Editing a minibinder against Halanaerobium thiamine diphosphokinase

Let's begin with the surface our binder covers on thiamine diphosphokinase from Halanaerobium. It takes in the ends of two helices, the loops that follow them and a nearby stretch leading into a strand. Leucines sit here among acidic and amide side chains, and part of the backbone is open to hydrogen bonding.

Here is the target: MSKNALLILNGELNLTKREIDLLLEKKEIDKLIAVDGGANRIKKINILPDLVIGDLDSLTKKNRKYYQSQKIEIIKHPVEKDQTDSELAIDYCLNNNFQKIYLTGALGGRFDQQLANLNLLEYIVELGLEAKIISSHLEIALIKEQQKFINKKGYRLSLIAQTKIVKGLTITGCKYDLDNEDLKRSQTRGISNLIKADKAEVKLENGLLIYTLEKQN

And here is the starting minibinder, 94 residues long: SEEFFDRAPNYVKSRRAKRVLNHLRQLDQRVDGKKLTERKRAEINELSSELLEALREQGRAAADAGDEERAADSARAEEIVREFIAEFRRRYAR

Folding the sequences together gives this model.
Amino acid sequence: MSKNALLILNGELNLTKREIDLLLEKKEIDKLIAVDGGANRIKKINILPDLVIGDLDSLTKKNRKYYQSQKIEIIKHPVEKDQTDSELAIDYCLNNNFQKIYLTGALGGRFDQQLANLNLLEYIVELGLEAKIISSHLEIALIKEQQKFINKKGYRLSLIAQTKIVKGLTITGCKYDLDNEDLKRSQTRGISNLIKADKAEVKLENGLLIYTLEKQN
Amino acid sequence: SEEFFDRAPNYVKSRRAKRVLNHLRQLDQRVDGKKLTERKRAEINELSSELLEALREQGRAAADAGDEERAADSARAEEIVREFIAEFRRRYAR
Repeated sequence: MSKNALLILNGELNLTKREIDLLLEKKEIDKLIAVDGGANRIKKINILPDLVIGDLDSLTKKNRKYYQSQKIEIIKHPVEKDQTDSELAIDYCLNNNFQKIYLTGALGGRFDQQLANLNLLEYIVELGLEAKIISSHLEIALIKEQQKFINKKGYRLSLIAQTKIVKGLTITGCKYDLDNEDLKRSQTRGISNLIKADKAEVKLENGLLIYTLEKQN
Repeated sequence: SEEFFDRAPNYVKSRRAKRVLNHLRQLDQRVDGKKLTERKRAEINELSSELLEALREQGRAAADAGDEERAADSARAEEIVREFIAEFRRRYAR
């Protein structure tokens, strides 16, 4: 049975309370971890995390007292550490045998922070864990060999090479299918595709892709 | 197989050993129910060998620190990994 965590980062919190509750109810998420200022974000939607990780200075004084009064575990890390609070939270998941890490609150705000948060996908994958950034309407993850999209008709699918070249790219079930073609990182082809079938698939022989999957409305 | 990946995490503690175990689990999941290519078979063998090495390192570090429980855990994990390797070779031998 997969053990999964959701990390709440300090960007825009683009999941609703209902959506988080559903993830917990369906056991898609086993542990809710607030990272750094993400603890302020999740407080606003009236959800208690299982754990807060960070250098308590990012919490407001009011919210720190609140979490302490609720007996929420808080893991404080020294300010002088070489790792970010997000990396430390991911290491916590590694050390506690999690297999999949969802990130939310990873987008919005400063662009440099968003780029750094995208790099966390590779950080997690390099540890042998599954990684996904999620929000109400957007999913972002890496593809190493293949990715299937089930019941995602009408979603916008964009593929961006993360290695200098991606070889043997095959896309099925989309408006713009491909059959065993190469994609260079310097190219912007592969963005704004549309899933047209109940089962779509992306495969590659070599390289690394990031995908974005966006619900249209 | 599934029993191995449920048991091993109880005894695999070091960062290196956990990382290698995770990659082995993911590879095992990807090949489940499929004909195993020679390349994938070699990759499983390589990851399994690296896991044994990481566990020996874990055990030596535990012994050096006087941590008898972790040293025993490391030895137990090595036995479990060797069982996995033997079962894997039996299942996928030609």

Every structure and binding outcome you will meet is a computed prediction, and none has been measured.

At the start, the binder leans mainly on its second helix. Its R15 forms a salt bridge with target D91, its K18 and R19 lie against target L94 and L127 respectively, and its N22, H23 and Q26 hydrogen-bond to the target backbone from E126 to G128. Binder R30, along with K40 from helix 3, pairs with target E145. In each round, a script applies edits to the best design so far, which we'll call the template.

Round one is R15I+R25T+Q26R, all in helix 2, and as a result a great deal of predicted affinity is lost. The variant has no reliable placement on the target. The edits remove the charge that paired with target D91, shorten the side chain resting on target Q99 and replace the amide bonded to target G128. Any of these could matter.

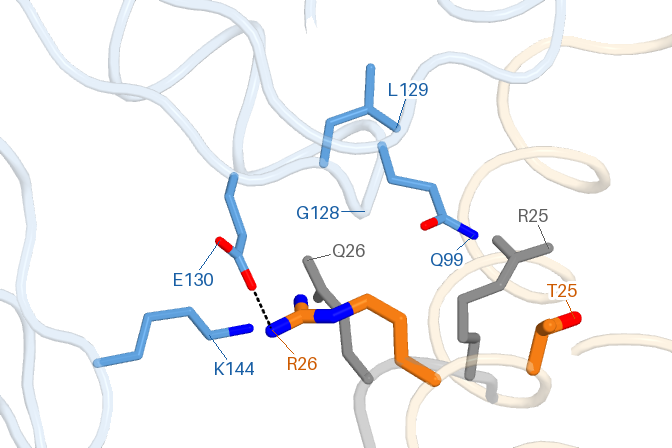
Q26R and R25T near target Q99 and G128, with old side chains in gray, new ones in orange and target residues in blue. Each close-up shows one of several predicted models, with close polar atoms joined by dashes; only those that persist from model to model count as bonds in the text.

Round two brings N22Y+Q26W, which, judged against the template, confers greatly diminished binding in the prediction. Both original amides bond to the target backbone, at L127 and G128, and with aromatic rings in their place no convincing complex emerges. Perhaps the helix runs too close to that backbone to admit such bulk.

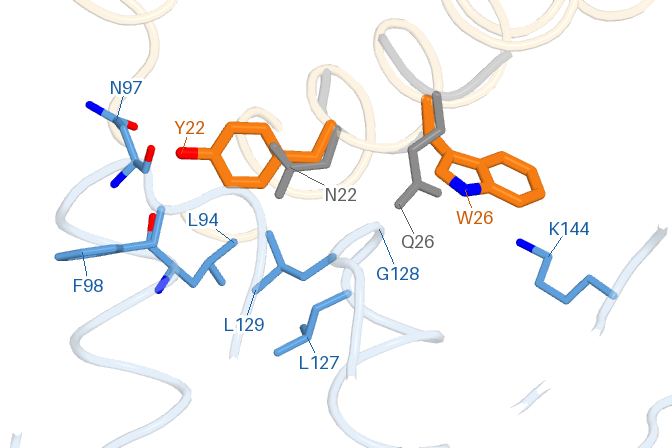
N22Y and Q26W, laid onto the template's pose, near target L127, G128 and L129.

In round three, modelled binding strength for D6A+R25A seems lower than for the template. Binder D6, in helix 1, only grazes target M1, while binder R25 rests on target Q99. Neither alanine keeps a lasting contact. A methyl group probably lacks the reach, though we cannot divide the loss between the edits.

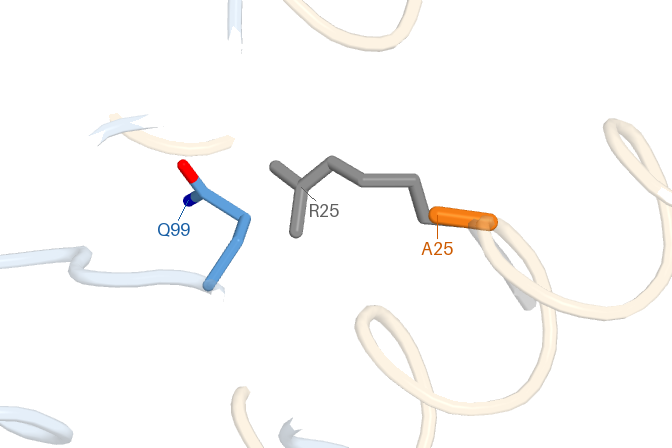
R25A beside target Q99.

Round four gives us K18Y+N22L, predicted to be a much weaker binder than the template. Binder K18 lays its chain along target L94 and N95 and hydrogen-bonds to target N97, a reach that a rigid ring may struggle to copy. Leucine is near asparagine in size, but its side chain cannot bond to the backbone of target L127. The variant's position is too uncertain to show new contacts.

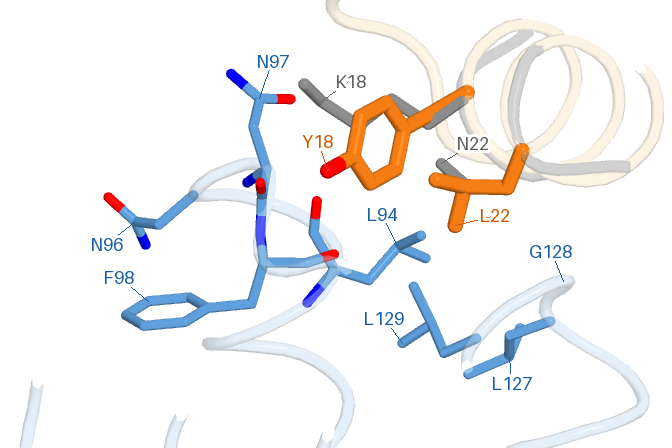
K18Y and N22L, superimposed on the template's pose, near target L94, N97, L127 and G128.

Round five, K18I+K34R, likely makes a looser binder, by computation. Isoleucine still touches target L94 but gives up target N95 and the hydrogen bond to target N97. In the binder's loop, position 34 loses its faint contact with target Q146. Hydrophobic contact alone may be too little at position 18, although that edit is not isolated.

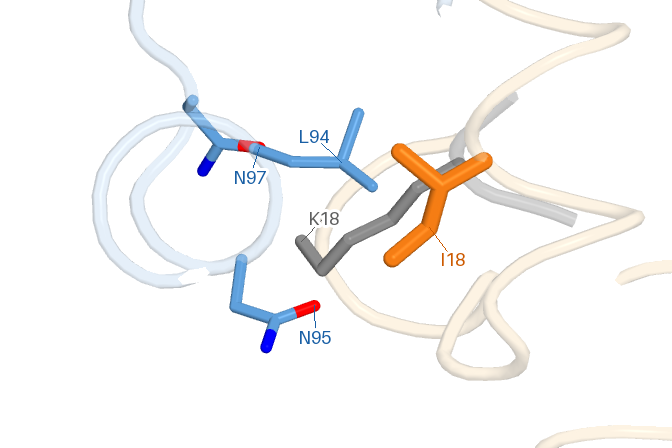
K18I beside target L94, N95 and N97.

In round six, P9Q+N22W costs a great deal of predicted affinity. In the template, P9 in helix 1 brushes target N97, and binder N22 bonds to the backbone of target L127. The variant settles nowhere convincingly. Every replacement of N22 so far accompanies a large loss, which suggests a need for the small amide, though each comes with another edit.

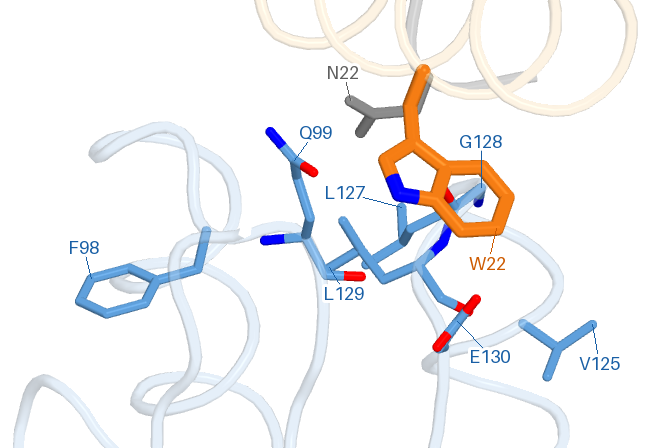
N22W, laid onto the template's pose, near target L127, G128 and L129.

Round seven is P9Q+Q26N+F84L, which confers improved predicted binding and becomes the template. Binder Q9 now rests against target N97, and binder N26 keeps the hydrogen bond to the backbone of target G128 with a shorter side chain. Position 84, in helix 4, stays off the target before and after. The added contact or the more compact amide may help. Since P9Q is tolerated here, tryptophan looks the likelier cause of the loss in round six.

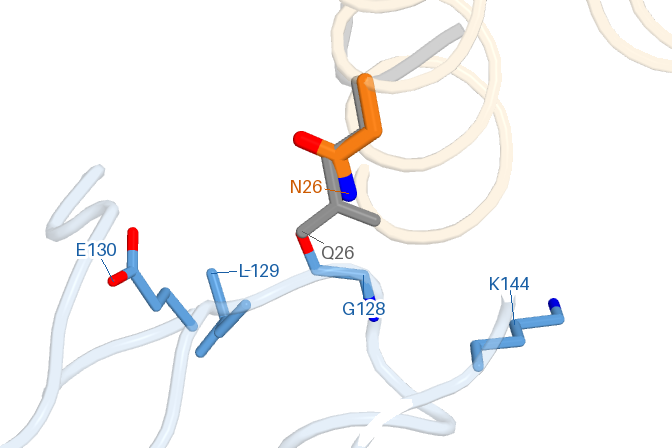
Q26N near target G128 and L129.

In round eight, computed binding strength for R15Y+K40H seems lower than for the new template. Tyrosine hydrogen-bonds to target D91 and lies against target L94 and L127, but arginine's salt bridge to D91 and its bond to target Y123 are gone. Histidine likewise turns the salt bridge with target E145 into a hydrogen bond. Binder Q9 and H23 even gain contacts, with target Q99 and L127 respectively. We might infer that pairing these acids with positive charges is worth more than the extra packing.

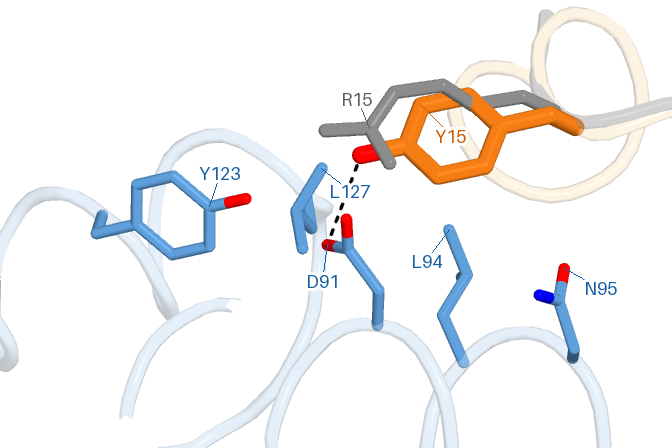
R15Y among target D91, L94, Y123 and L127.

Round nine gives R19I+R30F, both in helix 2. Set against the template, it is a stronger binder in the prediction, so we carry both edits forward. Isoleucine touches target L94 as well as L127, and binder R15 now leans on L94 too. Phenylalanine trades the salt bridge with target E145 for packing against E145 and its neighbor Q146. A nonpolar side chain plausibly suits the leucines, and binder K40 is still there to pair with the glutamate, but neither edit can claim the gain alone.

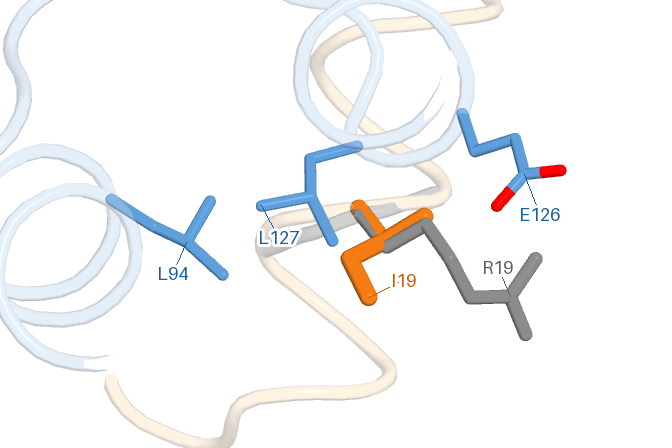
R19I beside target L94, E126 and L127.

Round ten, I19L+H23Q, is expected to make a far looser binder. In the template, I19 meets the target's leucines while H23 bonds to the backbone of target E126 and rests on target G128. The variant has no dependable bound arrangement. These edits look mild, yet a shifted branch or a lost ring could spoil a close fit.

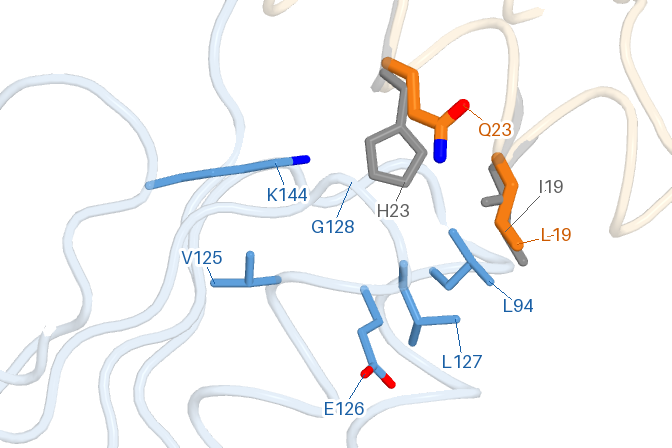
I19L and H23Q near target L94, E126, L127 and G128.

Round eleven is R15A+I19V+R25N, and as a result modelled affinity is lost. Valine keeps contact with target L94 and L127. Alanine, though, merely skims target L94 and N95, abandoning D91 and Y123, and asparagine drops a light touch on target Q99. The loss of binder R15 is the likeliest explanation, in keeping with round eight.

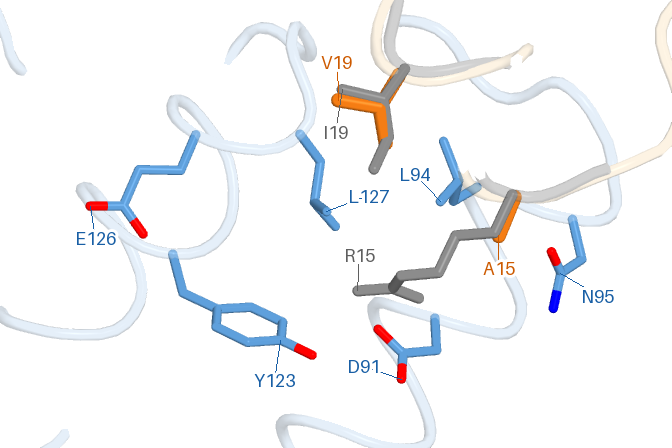
R15A and I19V near target D91, L94, Y123 and L127.

In round twelve, D6V+F30E+D73A confers sharply diminished predicted binding, and the binder cannot be placed with confidence. Valine removes the side chain that, in this template, bonds to the backbone of target M1. Glutamate replaces the ring lying on target E145 and Q146, so repulsion between acids is a reasonable suspicion. Binder D73, in helix 4, has no regular target contact to lose.

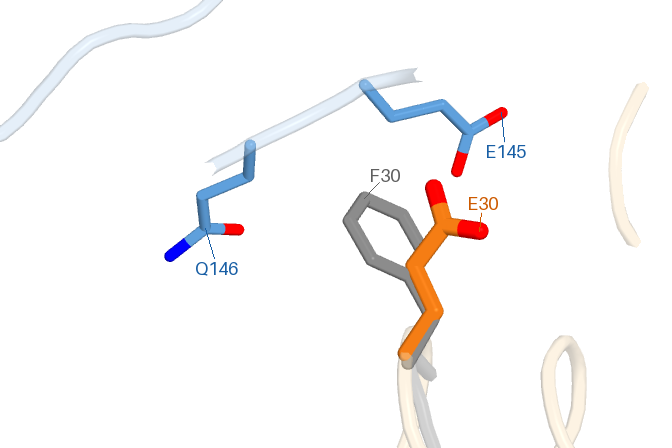
F30E, superimposed on the template's pose, beside target E145 and Q146.

In round thirteen, predicted binding strength for Q29R+E87S seems higher, and this variant becomes the template. Binder Q29, in helix 2, has no stable partner on the target, whereas the longer arginine hydrogen-bonds to target Q99. Position 87, in helix 4, stays out of contact. The new bond is an appealing explanation, though the serine could contribute indirectly.

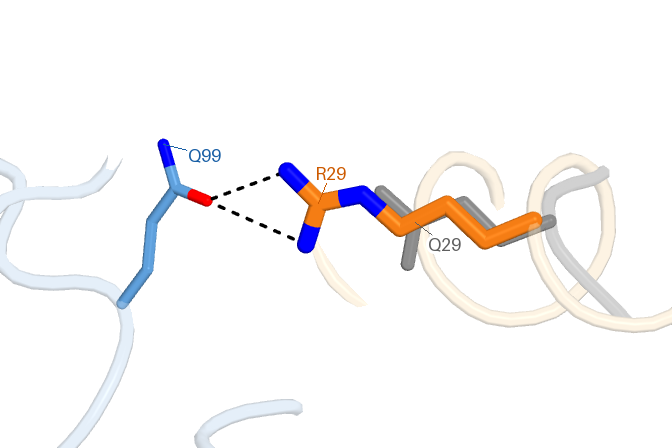
Q29R beside target Q99.

Round fourteen gives F4Y+R39K, computed to be an equivalent binder, so the template stays. Neither ring at position 4, in helix 1, engages the target. In helix 3, binder R39 just brushes target E205, and lysine lets that contact go at no apparent cost.

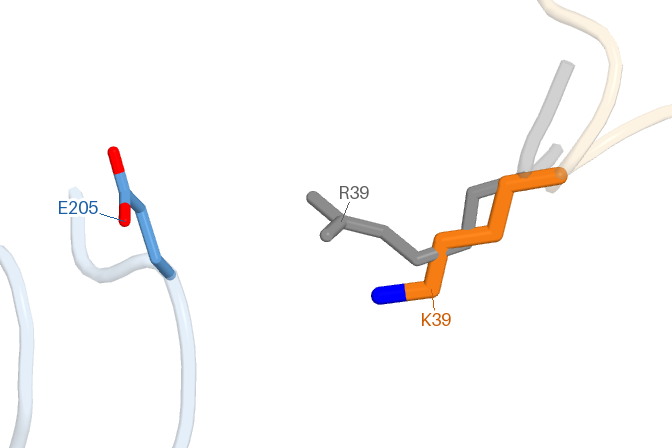
R39K near target E205.

Round fifteen, L21F+R39K+A86E, likely leaves modelled binding neither tighter nor looser, and we keep the template. Binder positions 21 and 86, in helices 2 and 4, make no lasting target contact either way. The touch on target E205 disappears again, and binder N10 gains a hydrogen bond to target N97 without any net benefit.

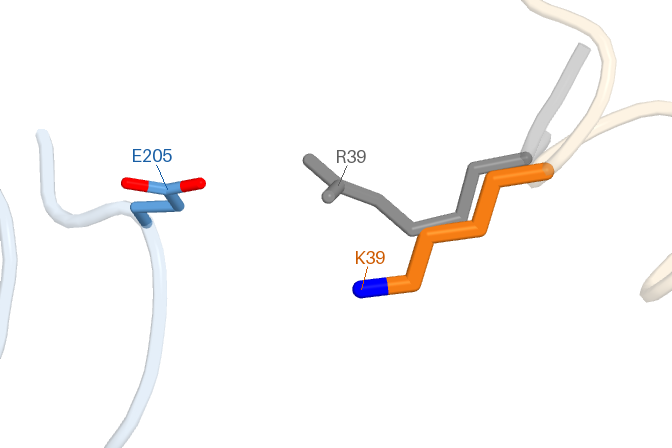
The R39K edit of this variant, with target E205.

Round sixteen is R16E+A93P, and much of the predicted affinity is lost. No trustworthy complex forms, yet neither original residue holds on to the target, so the contacts don't explain this. Reversing a charge in helix 2 might alter the electrostatics, or proline might disturb the end of helix 4, but both are guesses.

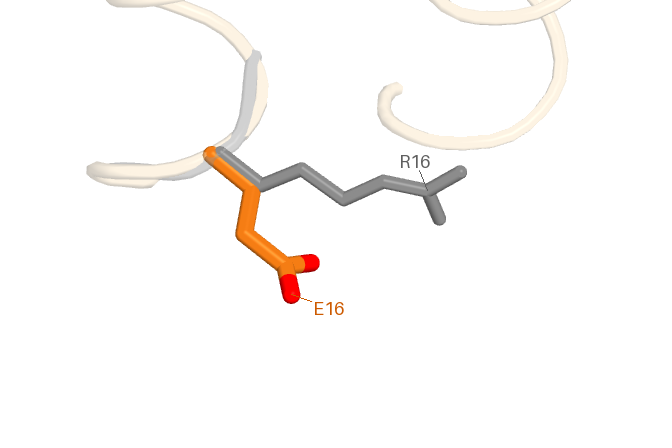
R16E, laid onto the template's pose, with no target residue close enough to draw.

In round seventeen, R39K+E78I confers essentially no change in predicted binding and is not kept. Lysine again loses the glancing contact with target E205, position 78 in helix 4 stays off the target, and binder D6 picks up a bond to the backbone of target M1. These peripheral contacts seem to count for little.

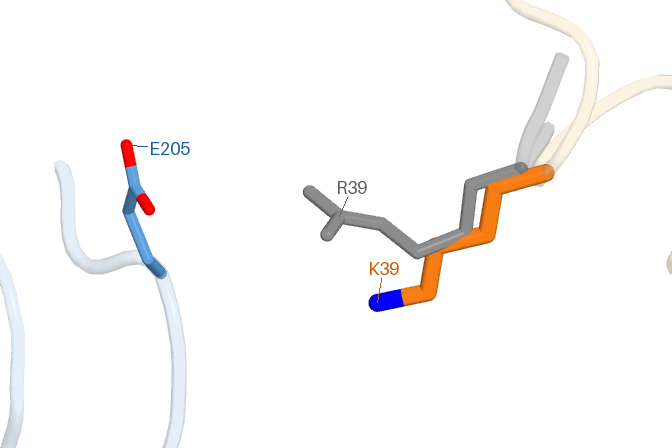
R39K shown alongside target E205.

The best design overall is therefore the one from round thirteen, carrying P9Q+R19I+Q26N+Q29R+R30F+F84L+E87S. It is predicted to bind far better than the start, with a confidently modelled interface.

Here is its sequence: SEEFFDRAQNYVKSRRAKIVLNHLRNLDRFVDGKKLTERKRAEINELSSELLEALREQGRAAADAGDEERAADSARAEEIVRELIASFRRRYAR

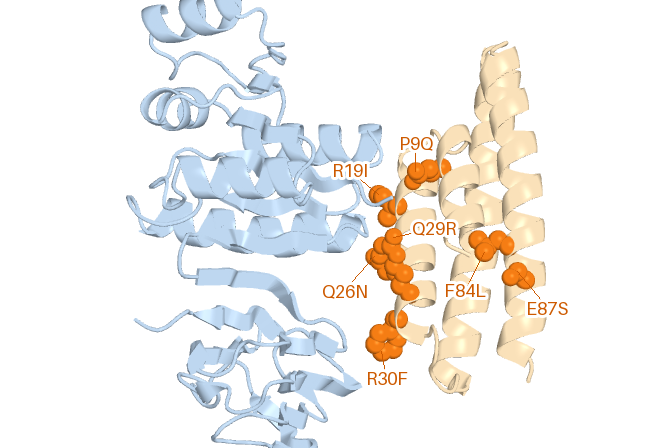
The whole final complex, with the target in pale blue, the binder in pale orange and side chains that differ from the start as orange spheres.

So what does this target want? Bearing in mind that the edits always come in groups, the predictions favor an interface carried by the binder's second helix. They favor arginine at 15 for target D91 and Y123, lysine at 18 for target L94, N95 and N97, and isoleucine at 19 against target L94 and L127. Along the target backbone from E126 to G128, they favor compact hydrogen-bonding side chains, the binder's N22, H23 and N26. Farther along, long arginines at 25 and 29 reach target Q99, and phenylalanine at 30 covers target E145 and Q146. Support comes from binder Q9 on target N97, binder K34 on target Q146 and binder K40 paired with target E145.

The predictions disfavor designs that put aromatic or aliphatic groups at binder position 22, bulky side chains at 26 or an acid at 30, and those that give up the positive side chains at 15, 18, 25 or 40. They also counsel care with mild-looking swaps at 19 and 23, and with R16E+A93P, even though those positions make no direct contact that lasts.